Substitutions in a minibinder against a bacterial SCP domain protein

An arginine on one of the target's strands, just ahead of two consecutive prolines, gives this site its character: a long, charged side chain beside a small nonpolar patch. The target is a bacterial SCP orthologue domain-containing protein from Streptosporangiales, possibly a single domain of it, and the binder is a 77-residue minibinder. Every structure and binding effect here is a computed estimate, and none is measured.

Target sequence: MMNHLSQSFGAPSGHDGSVPPHKPDPAKVRAALDAQLIALDEPSYDGPGDLPALLAACVPVVLRAYGRQIRPEREIARFAVRHLLDRLATAAPGRTVEVRVPPYAAVQCVEGPRHTRGTPPNVVETDARTWLELATGRLLWAEAVAAGKVSASGARADLSDHLPVT

Starting binder: GRLTDAEKAAAIAEITESFREDMGRLRADYEDHKRRAAATRSRGERRKHERHMRELIRHAKDTLEDFRRDVRRVLAQ

Here is the predicted structure of the unmutated complex.
């Protein structure tokens, strides 16, 4: 028996980038948070256990790792970067600017005219540390651009009016 | 705690999926810079894109290193 096929495969899956992002499992966020705290020789997380609180807690812990010149664990860095990119996209919804923070995440944001076919899109690209510093207000947009920490391409690739997001 | 073989396999599958997503994103960004470098007549813009391509290669090396470490940690559980 198999194959009932059903073809449930006739049913479309939502593939084209319109599928909403899945929220991460709070247990996985807590595990990533505690793994980084162990690597920093700090106590386990003892704050609120709801998903928003856990994601918010990742941000200062990743920034502390960077401040000690330790490359953060991959999963907590991903959670922190994605969390603050999601806040940007919520606060400034739109499809005018793509913000890339390799390797972890990218979002589209900012209201405005859609990119015209044949012209370059508006792209902002940073590393994870720079993104977290901008998003928390520890670094100003103009300072990051002047220091060469941000790649901004396109006439509308300026996030200064939308930062910080915390 | 000690993980069972089934738990190790599930954890490694998740780590592998996350690794593939990150490498896919890096590849897409690298190819975008490559297309833009080829399309511009500006030497300065071409060099800027080529610098970002080198940075994306460094991110890919770090991502692979992190993947290997994460798999080793699971297997040691």
């Amino acid at each position: 028996m198999m194959n009932h096929l059903s073809q449930s495969f006739g049913a479309p899956s939502g593939h084209d980038g319109s599928v909403p992002p899945h929220k991460p499992d709070p247990a996985k966020v807590r595990a990533a948070l505690d793994a980084q705290l162990i690597a920093l020789d700090e106590p386990s997380y003892d704050g609120p256990g709801d998903l928003p609180a856990l994601l918010a807690a990742c941000v200062p812990v990743v920034l502390r790792a960077y401040g000690r010149q330790i490359r953060p664990e991959r999963e907590i860095a991903r959670f922190a970067v994605r969390h603050l990119l999601d806040r940007l996209a919520t606060a400034a919804p739109g499809r005018t600017v793509e913000v890339r923070v390799p390797p972890y995440a990218a979002v589209q944001c900012v209201e405005g005219p859609r990119h015209t076919r044949g012209t370059p899109p508006n792209v902002v690209e940073t590393d994870a540390r720079t993104w977290l510093e901008l998003a928390t207000g520890r670094l100003l947009w103009a300072e990051a651009v002047a220091a060469g920490k941000v790649s901004a391409s396109g006439a509308r690739a300026d996030l200064s009016d939308h930062l910080p997001v915390t | 705690g000690r993980l069972t073989d089934a738990e190790k396999a599930a954890a490694i599958a998740e780590i592998t999926e996350s690794f593939r997503e990150d490498m896919g994103r890096l590849r897409a960004d690298y190819e975008d810079h490559k297309r833009r470098a080829a399309a511009t007549r500006s030497r300065g813009e071409r060099r800027k894109h080529e610098r970002h391509m080198r940075e994306l290669i460094r991110h890919a090396k770090d991502t692979l290193e992190d993947f290997r470490r994460d798999v080793r940690r699971v297997l040691a559980q």

The binder presents two helices. On the first, D22 pairs with target R74 and R78, R25 hydrogen-bonds to the backbone of target P103 and Y104, and D29 and D32 pair with the strand arginine, target R100. On the second, L56 and H59 rest against target P102, while E65 and D66 pair with target R71. Substitutions always refer to the binder, and each round starts from the best design so far.

Under R25L+L26N+D70E, in round one, predicted affinity moves sharply downward. Leucine 25 still touches target A105, but its side chain cannot make arginine's hydrogen bonds to the target backbone. Asparagine 26 only grazes target P103, where leucine packs. Glutamate 70 gains a salt bridge to target R74, though it also approaches the like-charged target E75. The loosened hold on the proline loop plausibly outweighs that gain.

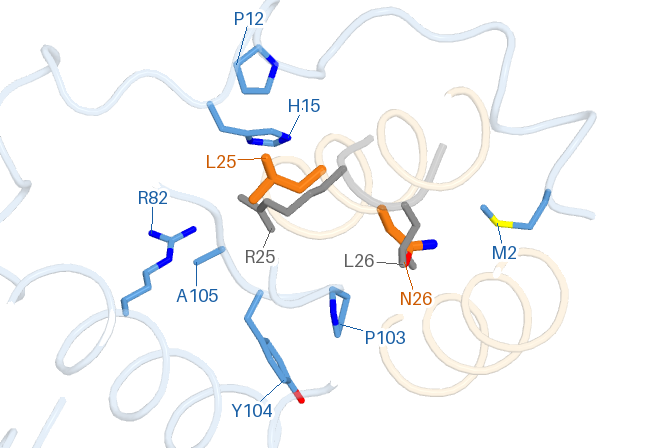
R25L and L26N near target P103, Y104 and A105, with old side chains gray, new ones orange and target residues blue. These views use one predicted model apiece and draw its polar contacts as dashes; the text goes by what most predictions agree on, which may be fewer bonds.

For the D70R variant of round two, computed affinity declines. Arginine replaces an acid close to target E73 and pairs with target E75, which looks attractive locally. However, binder D66 loses its salt bridge to target R71, and binder R69 and R73 lose theirs to target E73. In this setting, the new pair seems to come at its neighbors' expense.

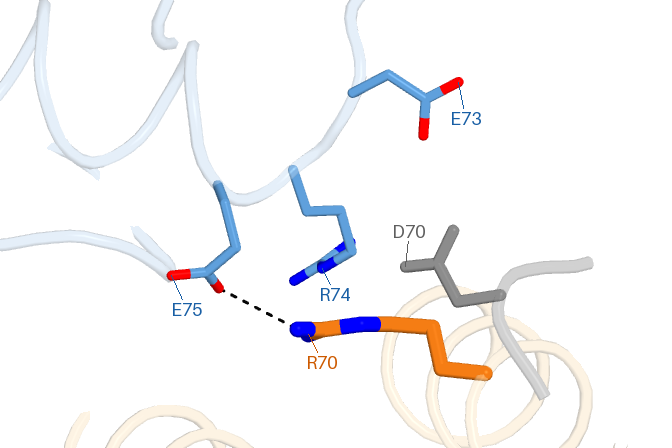
D70R beside target E73, R74 and E75.

Judged against the starting design, the R25D+L56F+D70F variant's predicted hold in round three is far looser. No reliable bound arrangement emerges. Aspartate 25 would forfeit the hydrogen bonds to the target backbone, and phenylalanine 56 might crowd target P102, but their effects cannot be separated from that of D70F.

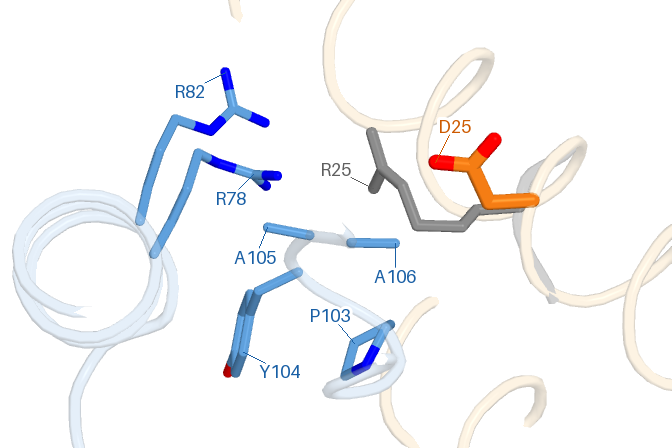
R25D laid onto the earlier pose, near target R78, R82, P103 and Y104.

In round four, E65R is expected to make for a much worse binder. The original glutamate forms a salt bridge with target R71, and the variant cannot be placed with confidence. Turning that attraction into repulsion is the likely cause.

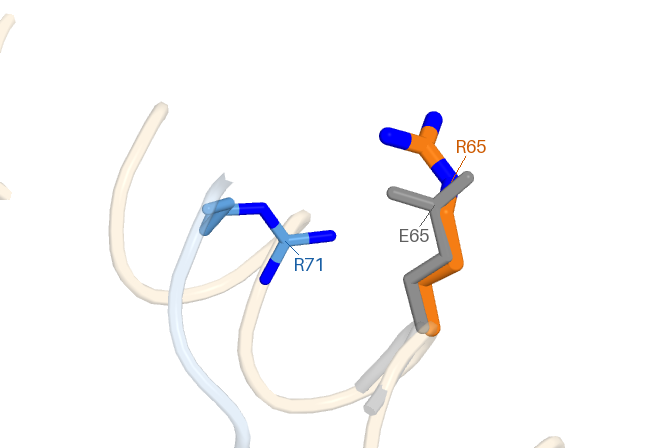
E65R laid onto the earlier pose, beside target R71.

After E14D+F19L+D22M in round five, the binder is predicted to bind far more loosely, and its position becomes uncertain. Uncharged methionine cannot replace the salt bridges from D22 to target R74 and R78. The shorter acid at 14 may also miss target K28, while the replaced F19 only brushes target R74.

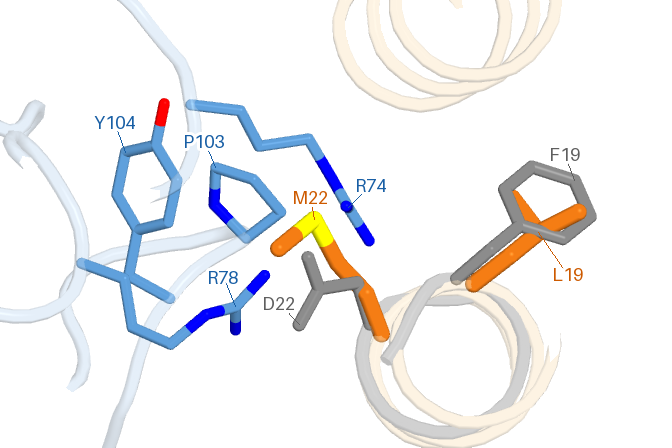
D22M and F19L laid onto the earlier pose, near target R74, R78 and P103.

Once D29W is introduced in round six, the modelled interaction strengthens greatly. Aspartate pairs with target R100 but also sits near the negative target E125. Tryptophan gives up both relationships and lies against target R100, P102, A105 and A106. A broad ring can cover an arginine's flat face along with small nonpolar side chains, which here appears worth more than the salt bridge. This becomes the best design so far.

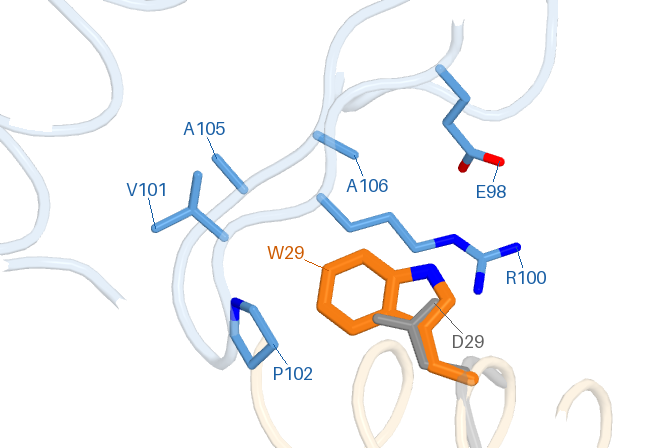
D29W among target R100, P102, A105 and A106.

Under E14Q, in round seven, predicted affinity hardly moves. The neutral amide loses the salt bridge to target K28 and finds no lasting partner, while binder A60 and K61 pick up contacts with target M2 and M1. That bridge therefore seems dispensable. The substitution is not kept.

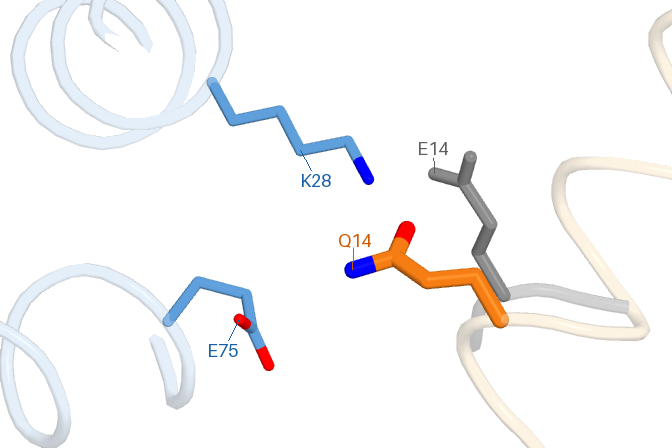
E14Q near target K28 and E75.

For the S18R+D22E+W29L variant of round eight, computed affinity declines steeply, and no trustworthy complex results. Arginine 18 would bring positive charge toward target R74 and R78, glutamate 22 lengthens the acid that pairs with them, and leucine 29 offers less surface than tryptophan. Any of these could contribute.

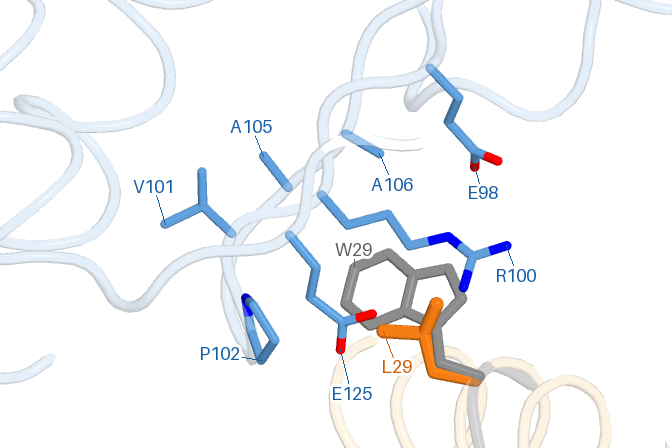
W29L laid onto the earlier pose, near target R100, P102, A105 and A106.

Judged against the best design so far, the D22E+L26K+D66E variant's modelled hold in round nine is far looser. Its placement is unresolved, so only the old contacts offer clues. Lysine puts a charge where leucine lies against target P102 and P103, and the longer acids may misalign salt bridges to the target's arginines.

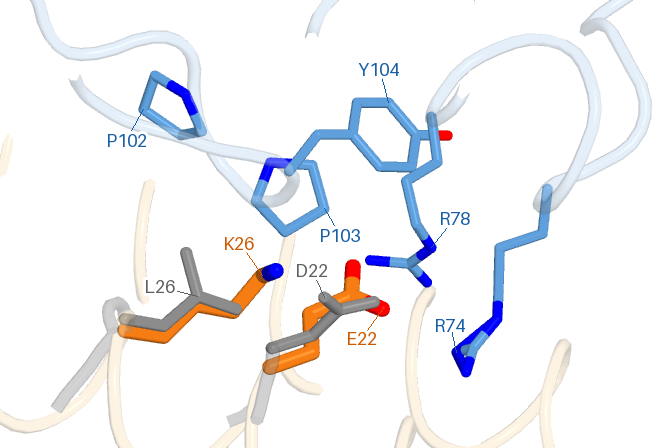
D22E and L26K laid onto the earlier pose, near target R74, R78, P102 and P103.

In round ten, H49N+E55S+D70R makes for a better binder by prediction. Neither H49 nor E55 has a steady partner beforehand. Now asparagine 49 grazes target S153, and serine 55 hydrogen-bonds to target E125, an acid that glutamate would tend to repel. The binder shifts, bringing its F19 against target F9 and its H33 to target R100 and V123. Arginine 70 lies along target R74 despite their like charges. Since D70R alone fares worse in round two, its effect may depend on context, or the others may compensate for it. All three are carried forward with W29.

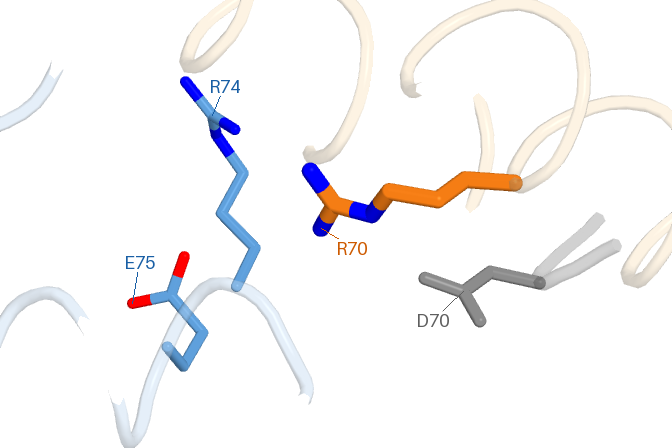
D70R beside target R74 and E75.

After R25M+W29Y+R36L in round eleven, the binder is expected to bind more loosely. Methionine 25 and leucine 36 still touch the target, but lose hydrogen bonds to its backbone at P103 and Y104, and at P120 and P121, respectively. Tyrosine 29 covers only target R100, and the binder shifts. Nonpolar contact alone seems a poor trade for those bonds, though the smaller ring may matter as much.

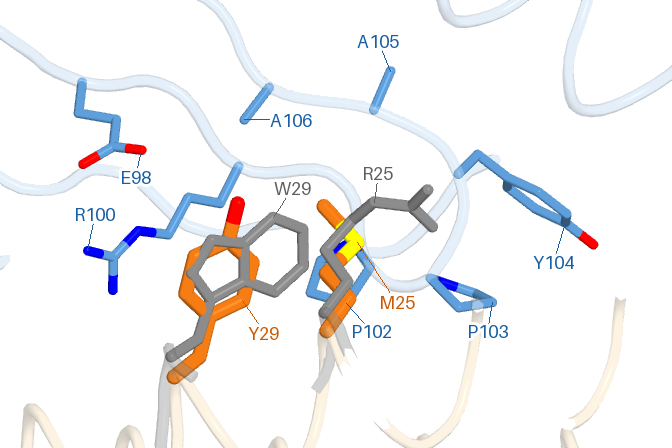
W29Y and R25M near target R100, P102, P103 and A105.

Once R25H+W29Y+E45K is introduced in round twelve, the predicted interaction weakens greatly. In a shifted pose, histidine 25 keeps the hydrogen bond to target P103 but not Y104, and tyrosine 29 reaches target R100 and P102 but misses the alanines. Lysine 45 loses glutamate's hydrogen bond to the backbone of target G154. The smaller replacements at 25 and 29 apparently do only part of the job.

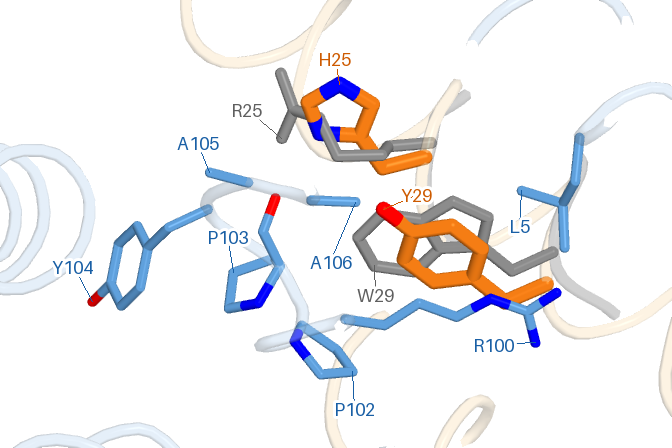
W29Y and R25H near target R100, P102, P103 and Y104.

Under D22E+R36I+L56K, in round thirteen, computed affinity moves far downward. The binder adopts a different pose, with positions 22 and 36 out of steady contact. Lysine 56 meets target R138, whereas leucine rests on target P102, suggesting that a charge is unwelcome against that proline.

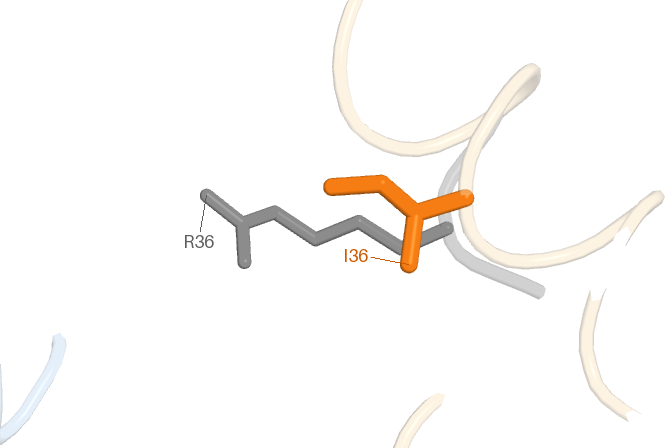
R36I with the old binder laid onto the new pose, and no target residue near enough to draw.

For the D22V+R27M+S55A variant of round fourteen, predicted affinity declines sharply. Valine 22 cannot pair with target R78. Methionine 27 abandons arginine's contacts with target S6, G10 and A11, and alanine 55 lacks the hydroxyl that bonds to target E125. Each removes a polar link, so none can be singled out.

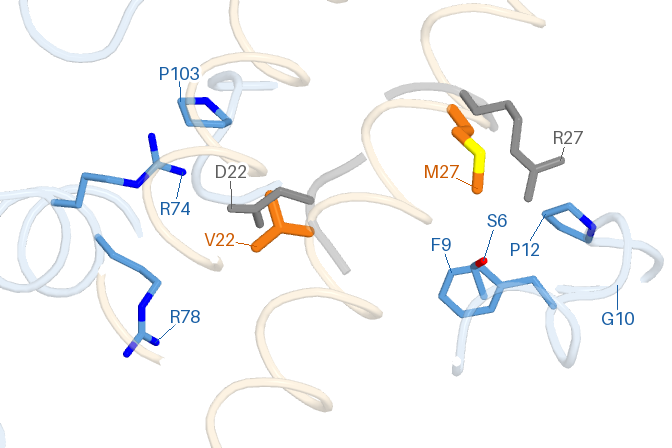
R27M and D22V near target S6, G10, R78 and P103.

Judged against the best design so far, the R73A variant's predicted hold in round fifteen is neither appreciably firmer nor looser. The salt bridge to target E73 disappears, while binder R51 gains hydrogen bonds to target G148 and S151. Either the bridge matters little or those gains offset it. The substitution is not kept.

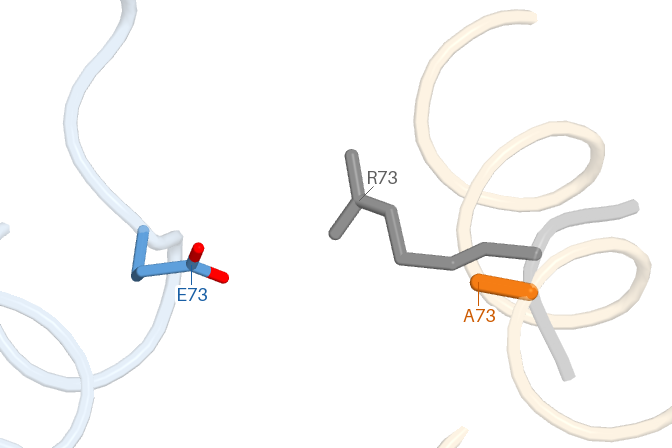
Binder R73A beside target E73.

The best design overall comes from round ten and carries D29W+H49N+E55S+D70R. It is predicted to bind far better than the start, with a confidently modelled interface.

Final binder: GRLTDAEKAAAIAEITESFREDMGRLRAWYEDHKRRAAATRSRGERRKNERHMRSLIRHAKDTLEDFRRRVRRVLAQ

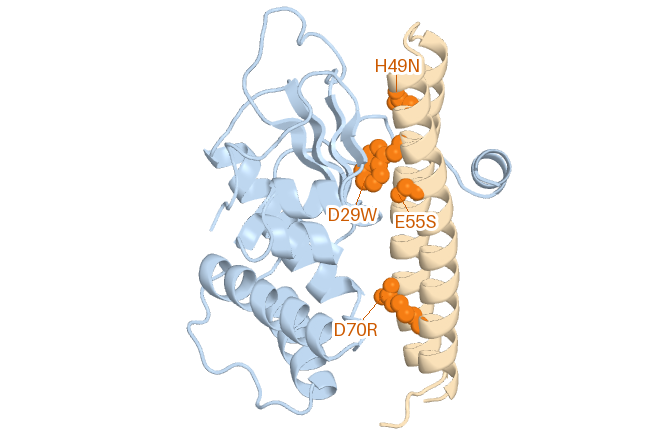
The final complex, with the target pale blue, the binder pale orange and the substituted side chains as orange spheres.

The predictions most clearly favor tryptophan at binder position 29, spanning target R100, P102, A105 and A106. Around it, on the less direct evidence of combined substitutions, they favor leucines at 26 and 56 against the target's prolines, arginines at 25 and 36 to hydrogen-bond with its backbone, aspartate at 22 facing target R78, and a small hydroxyl at 55 for target E125. They disfavor charges against the prolines, smaller side chains at 29, a longer or uncharged residue at 22 and, at least in the starting pose, arginine at 65. The salt bridges from binder positions 14 and 73 appear optional.